The target is an AIG2-like gamma-glutamyl cyclotransferase from Alkalimonas, or possibly one domain of it.

Target sequence: MVSLTLWLLWLWWPAPFFFTPDESVEYQQPSYQLFAYGTLRNRFVRKLVTGGDVKVTVDELAGFEREGLNIVANEAAVTVGVRMQVSKRQMQRLDRYERLGLRYCRFQVFLTSGEQAWVYQRLNGEGCEQQQQ

Starting nanobody: QVQLAESGGGLVQPGGSLRLSCSASGGISLNYAVGWYRQAPGKQRELVASITSFGGRRTNYADSVKGRFTISRDNVEKRVYLEMNNLKPEDTAVYYCNALNRYNSYWGQGTQVTVSS

The site centers on a target strand containing F107, Q108, V109 and F110, with F64 and Q116 on other strands and the C-terminal tail nearby. Numbering is sequential along each chain and follows no antibody scheme. None of these binders has been made or assayed, so all structures and outcomes are computed. Each design adds substitutions to the template, the best design so far. Substituted positions are the binder's, and the residues they contact are the target's.

What happens with G55I, N98S and L100I together? G55 in CDR2 only brushes the surface around F64, while in CDR3, N98 hydrogen-bonds to Q116 and L100 rests against Q108, V109 and F110.

Prediction: The design underperforms in silico. I55 reaches A73, and S98 and I100 keep the old contacts, but framework Y37 loses its bond to Q116 and binder T52 leaves F110. These changes may subtly disturb the fit along the strand.

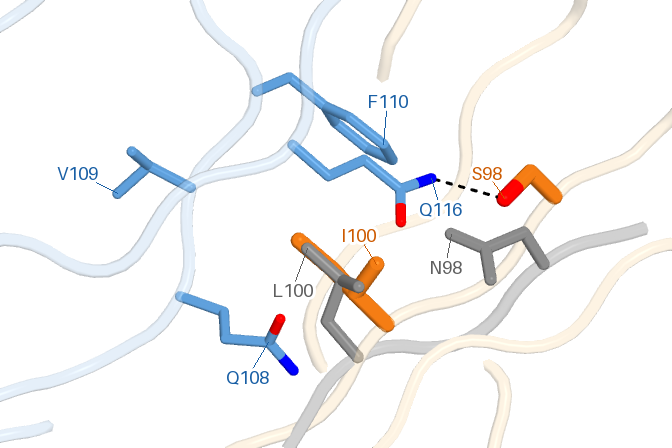
L100I and N98S near target Q108, V109, F110 and Q116, with old side chains gray, new ones orange and target residues blue. The close-ups each come from a single predicted structure, whose polar contacts are dashed; the text counts only contacts that most of the models share.

How do G55R, R102D and S105T fare? G55 has little contact. In CDR3, R102 bonds to the C128 backbone and lies against E129 and Q132, and S105 bonds to Q116.

Prediction: The design is far less likely to bind, by the model, which cannot place it reliably. Putting a negative charge beside E129 is a plausible cause, though no substitution is isolated.

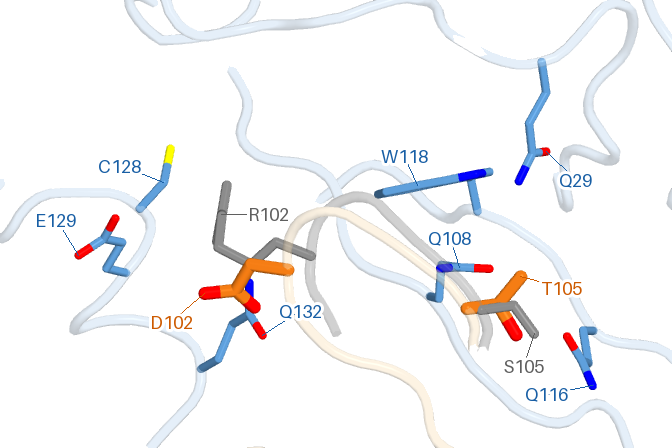
R102D and S105T, overlaid on the template's pose, near target Q116, C128, E129 and Q132.

What if G55R is paired with R58L? In CDR2, R58 touches A62 and bonds to the E75 backbone.

Prediction: Predicted binding is improved, and this becomes the template. R55 contacts Q131 and forms a backbone-to-backbone bond with Q133, while L58 settles against G63, F64 and E75. Leucine probably suits this partly nonpolar patch and arginine can reach the tail, but their contributions cannot be separated.

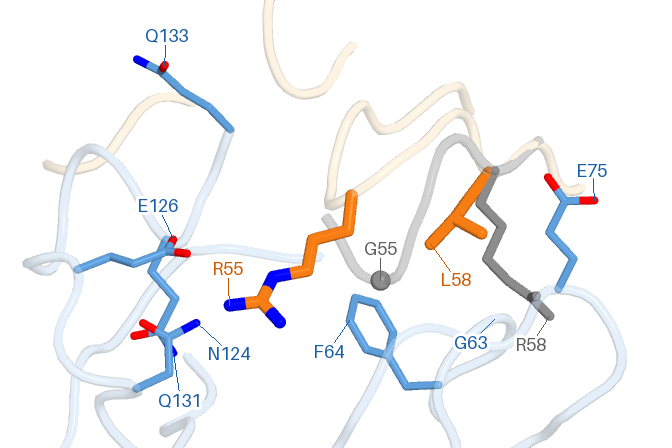
G55R and R58L, with the old binder overlaid on the new pose, near target F64, E75, Q131 and Q133.

What does Y32F do alone? In CDR1, Y32 leans on F107 and bonds to the Q108 backbone.

Prediction: It underperforms the template in silico. F32 still meets F107, but the bond to Q108 disappears, suggesting that the tyrosine hydroxyl helps anchor this pose.

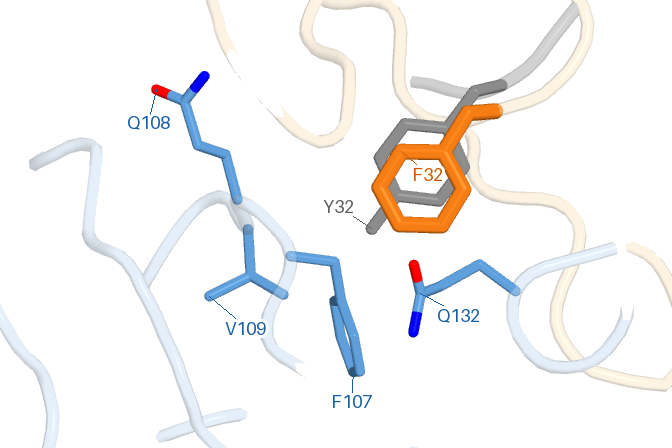
Y32F beside target F107, Q108, V109 and Q132.

How does the template respond to S53N and R55Y in CDR2? S53 grazes Q132, and R55 engages Q131 and Q133.

Prediction: Predicted binding is reduced. N53 finds no lasting partner, and Y55 turns to bond with Q121. That contact may be a poor exchange for the hold on the tail.

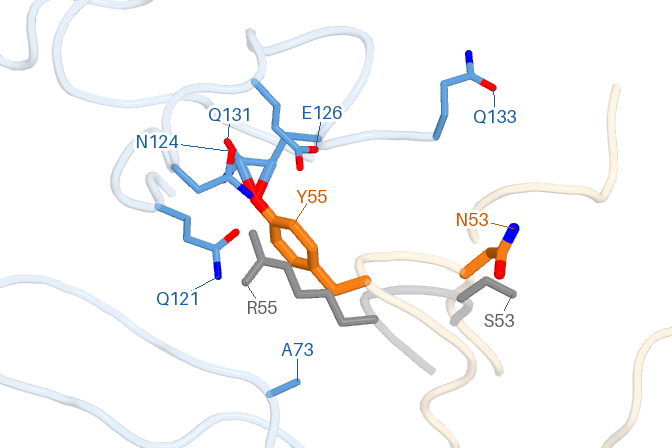
R55Y and S53N near target Q121, E126, Q131 and Q133.

What about V34Y with R55S? V34 in CDR1 hardly reaches F110, and R55 still lies along the tail.

Prediction: By the model, this design is less likely to bind. Y34 adds no real contact, and S55 sits against E75, while binder Y32 loses its Q108 bond and F54 leaves Q121 and Q132. Either the shorter reach at 55 or the bulk at 34 could be responsible.

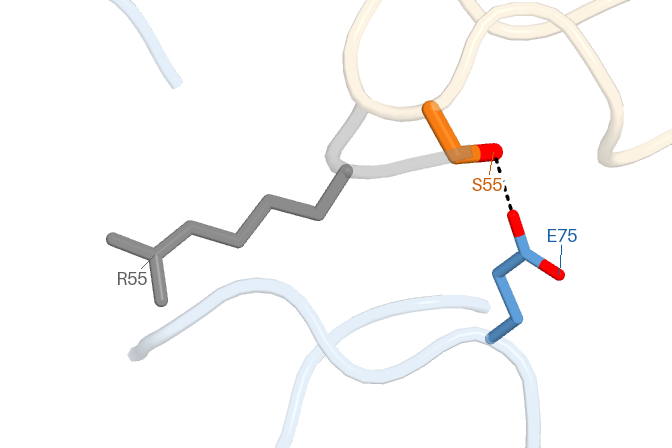
R55S, with the old binder overlaid on the new pose, beside target E75.

What follows from N104G? This CDR3 asparagine bonds to Q108 through its backbone.

Prediction: The design outperforms the template in silico and replaces it. G104 keeps the same bond, so the contacts do not explain the gain. Glycine may let the loop take its shape with less strain.

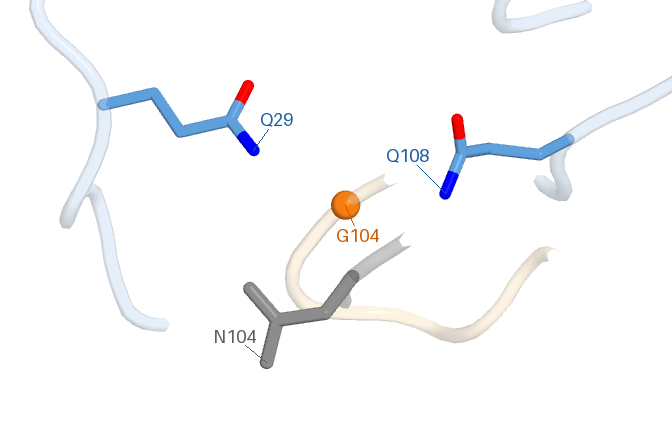
N104G near target Q29 and Q108.

What comes of T52H and L58I in CDR2? T52 is only marginally in contact with F110, and L58 now lies against F64 and A73.

Prediction: Predicted binding is improved, and both substitutions are carried forward. H52 fits against F64, V109 and F110 and bonds to the F110 backbone, while I58 covers G63, A73 and E75. A ring that both fills space and hydrogen-bonds seems well suited to this strand, although I58 may share the credit.

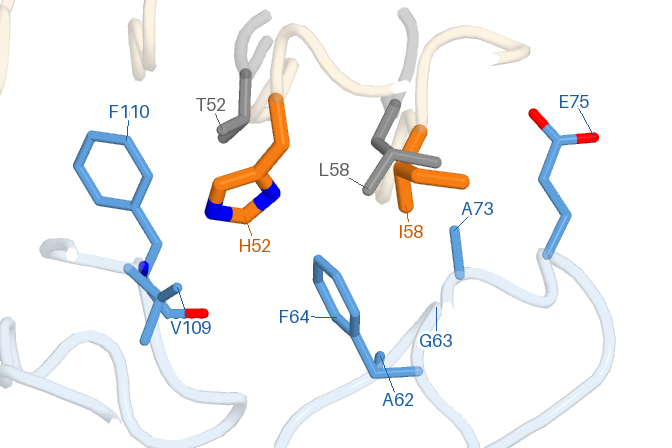
T52H and L58I among target G63, F64, A73, E75, V109 and F110.

Does R57K make a difference? R57 in CDR2 makes only glancing contact with E75.

Prediction: Predicted binding is essentially unchanged, and the template stays. K57 is just as peripheral, which probably makes the two positive side chains interchangeable.

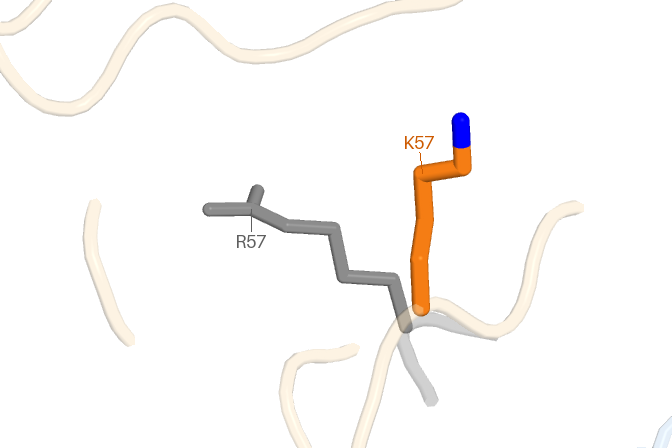
R57K, with no target residue close enough to draw.

How do Y32F and A33W fare together in CDR1? In this template Y32 only skims F107 and Q132, and A33 sits against F110.

Prediction: The design underperforms by a wide margin in silico. F32 touches Q132, and W33 contacts F64, V109 and F110, but binder H52 loses V109 and F110, including its backbone bond. Tryptophan appears to crowd out the histidine, and Y32F may add to the cost.

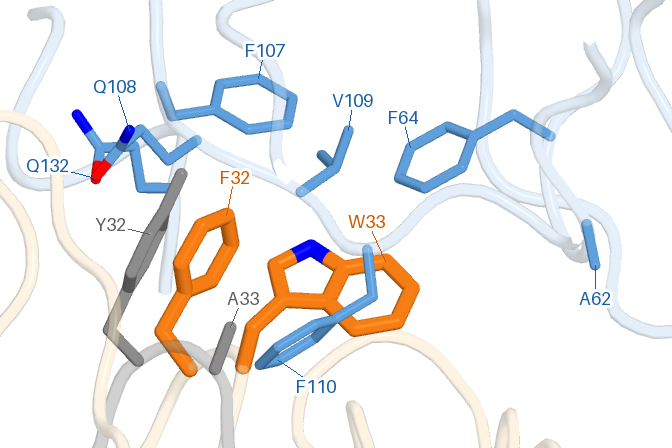
A33W and Y32F near target F64, F107, V109, F110 and Q132.

What is the effect of G35E? G35 in CDR1 lies just within reach of F110.

Prediction: Predicted binding is sharply reduced, with no trustworthy placement of the binder. Glutamate probably forces bulk and charge into a tight, nonpolar space beside F110.

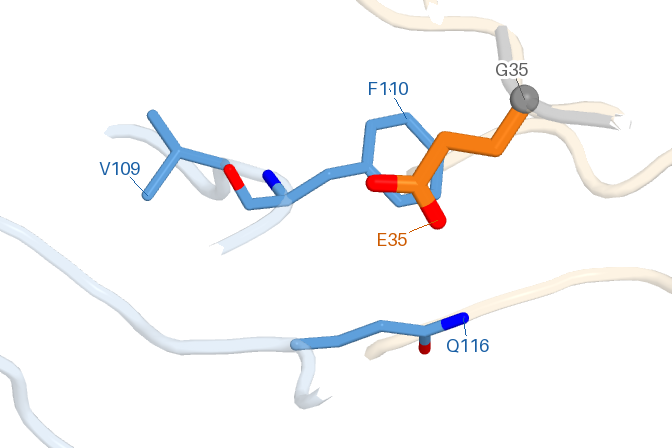
G35E, overlaid on the template's pose, near target V109, F110 and Q116.

What happens when N31I in CDR1 joins S53N and R57P in CDR2? N31 has no consistent partner, S53 grazes Q132 and Q133, and R57 grazes E75.

Prediction: The design is more likely to bind, by the model, and becomes the template. None of the new side chains makes firm contact, yet binder Y32 gains W118, while N60 and R102 bond to the backbones of A62 and S24, respectively. The effect is presumably indirect, perhaps through loop shape or proline's stiffness.

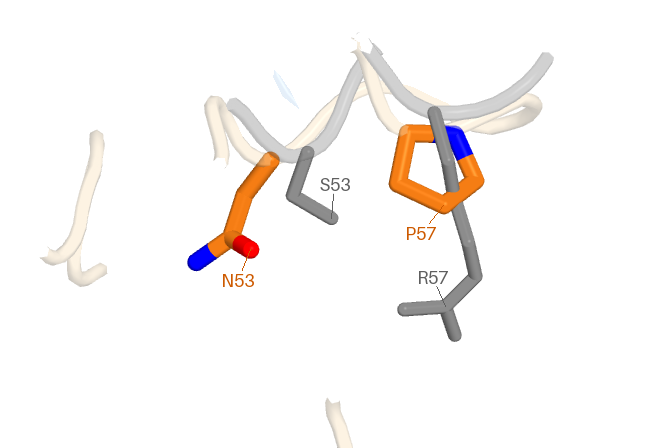
S53N and R57P, with no target residue close enough to draw.

What about R55H with N98M? R55 now forms a salt bridge with E126, and N98 touches F110 and bonds to Q116.

Prediction: The design performs about as well in silico, so the template is kept. H55 trades the salt bridge for bonds to Q133, and M98 lies against F110 and Q116. Binder S105 loses its Q116 bond, while R102 pairs with E129. Gains and losses may cancel.

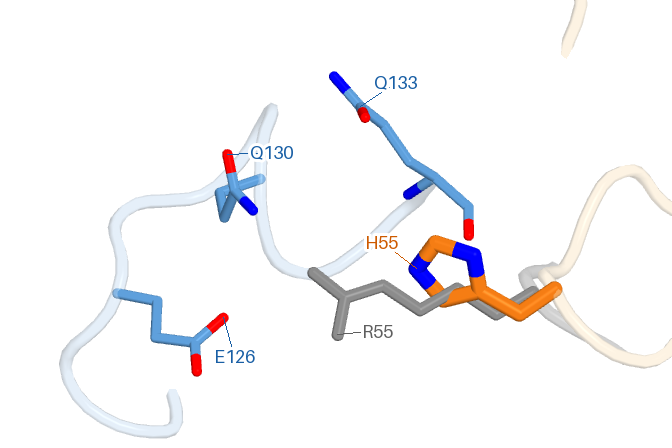
R55H near target E126, Q130 and Q133.

How does the template take I58T and G104A? I58 covers G63, A73 and E75, and the G104 backbone bonds to Q108.

Prediction: Predicted binding is reduced. T58 no longer reaches A73, and although A104 keeps its bond, the contacts with W118, A62 and S24 are lost. Less nonpolar surface at 58 or less freedom at 104 could account for this.

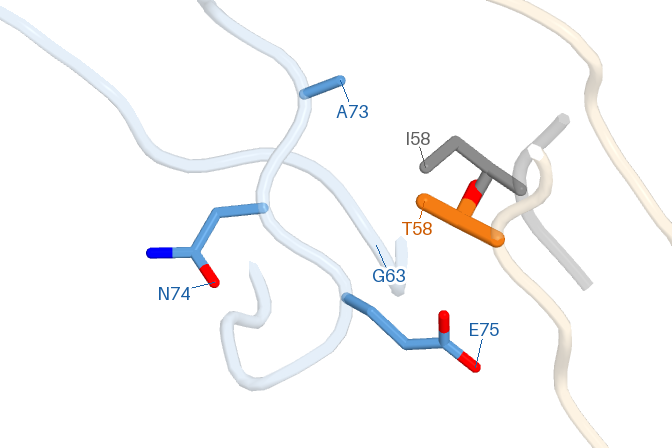
I58T near target G63, A73, N74 and E75.

What do Y32W and Y103E bring? Y32 rests against F107, Q108 and W118, and Y103 in CDR3 bonds to Q29 through its backbone.

Prediction: By the model, the design is about as likely to bind, and the template stays. W32 keeps the tyrosine's partners and adds Q132, while E103 almost loses Q29 and binder R102 releases S24. The larger ring may offset those losses.

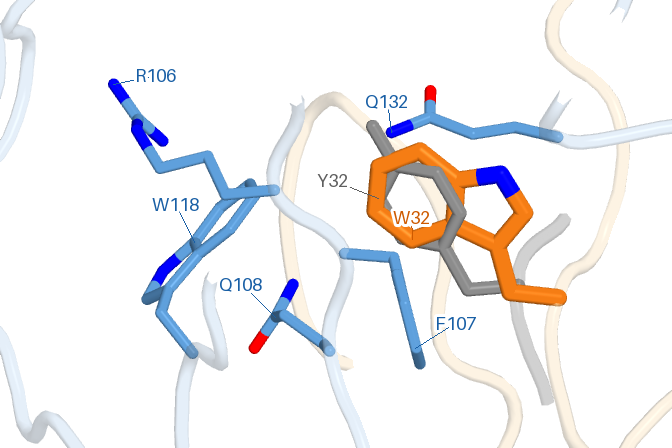
Y32W near target F107, Q108, W118 and Q132.

The best design overall carries N31I, T52H, S53N, G55R, R57P, R58I and N104G. It far outperforms the starting nanobody in silico, and its interface is modelled with confidence.

Final sequence: QVQLAESGGGLVQPGGSLRLSCSASGGISLIYAVGWYRQAPGKQRELVASIHNFRGPITNYADSVKGRFTISRDNVEKRVYLEMNNLKPEDTAVYYCNALNRYGSYWGQGTQVTVSS

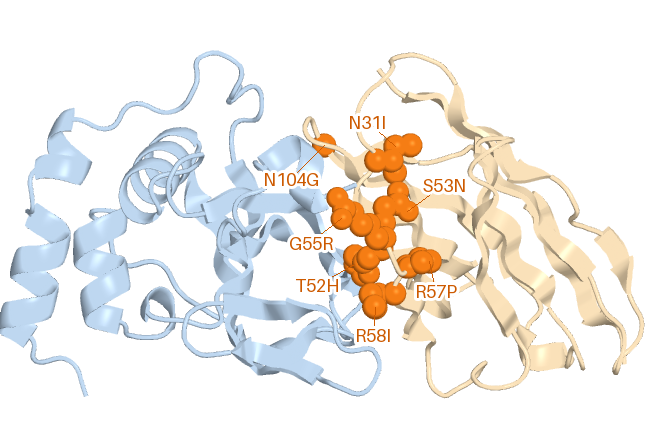
The whole final complex, with the target pale blue, the binder pale orange and side chains that differ from the start as orange spheres.

For this target, the predictions favor a binder that closely surrounds F110, using A33, Y37, L47, S50, H52, N98 and L100. Positions 33 and 35 appear to need small residues, with histidine at 52 supplying both a ring and a bond to the target backbone. Binder Y37, N98 and S105 offer polar partners to Q116, and the CDR3 backbone bonds to Q108, with glycine preferred at 104.

Around that core, the predictions favor tyrosine or possibly tryptophan at 32, facing F107 and W118, and a branched nonpolar residue at 58. Arginine or perhaps histidine suits 55, near E126 and the tail, and the peripheral I31, N53 and P57 are favored as a set. The clearest things to avoid are glutamate at 35 and phenylalanine at 32. Tryptophan at 33, aspartate at 102, and serine or tyrosine at 55 also look unfavorable, though each appears only alongside other substitutions.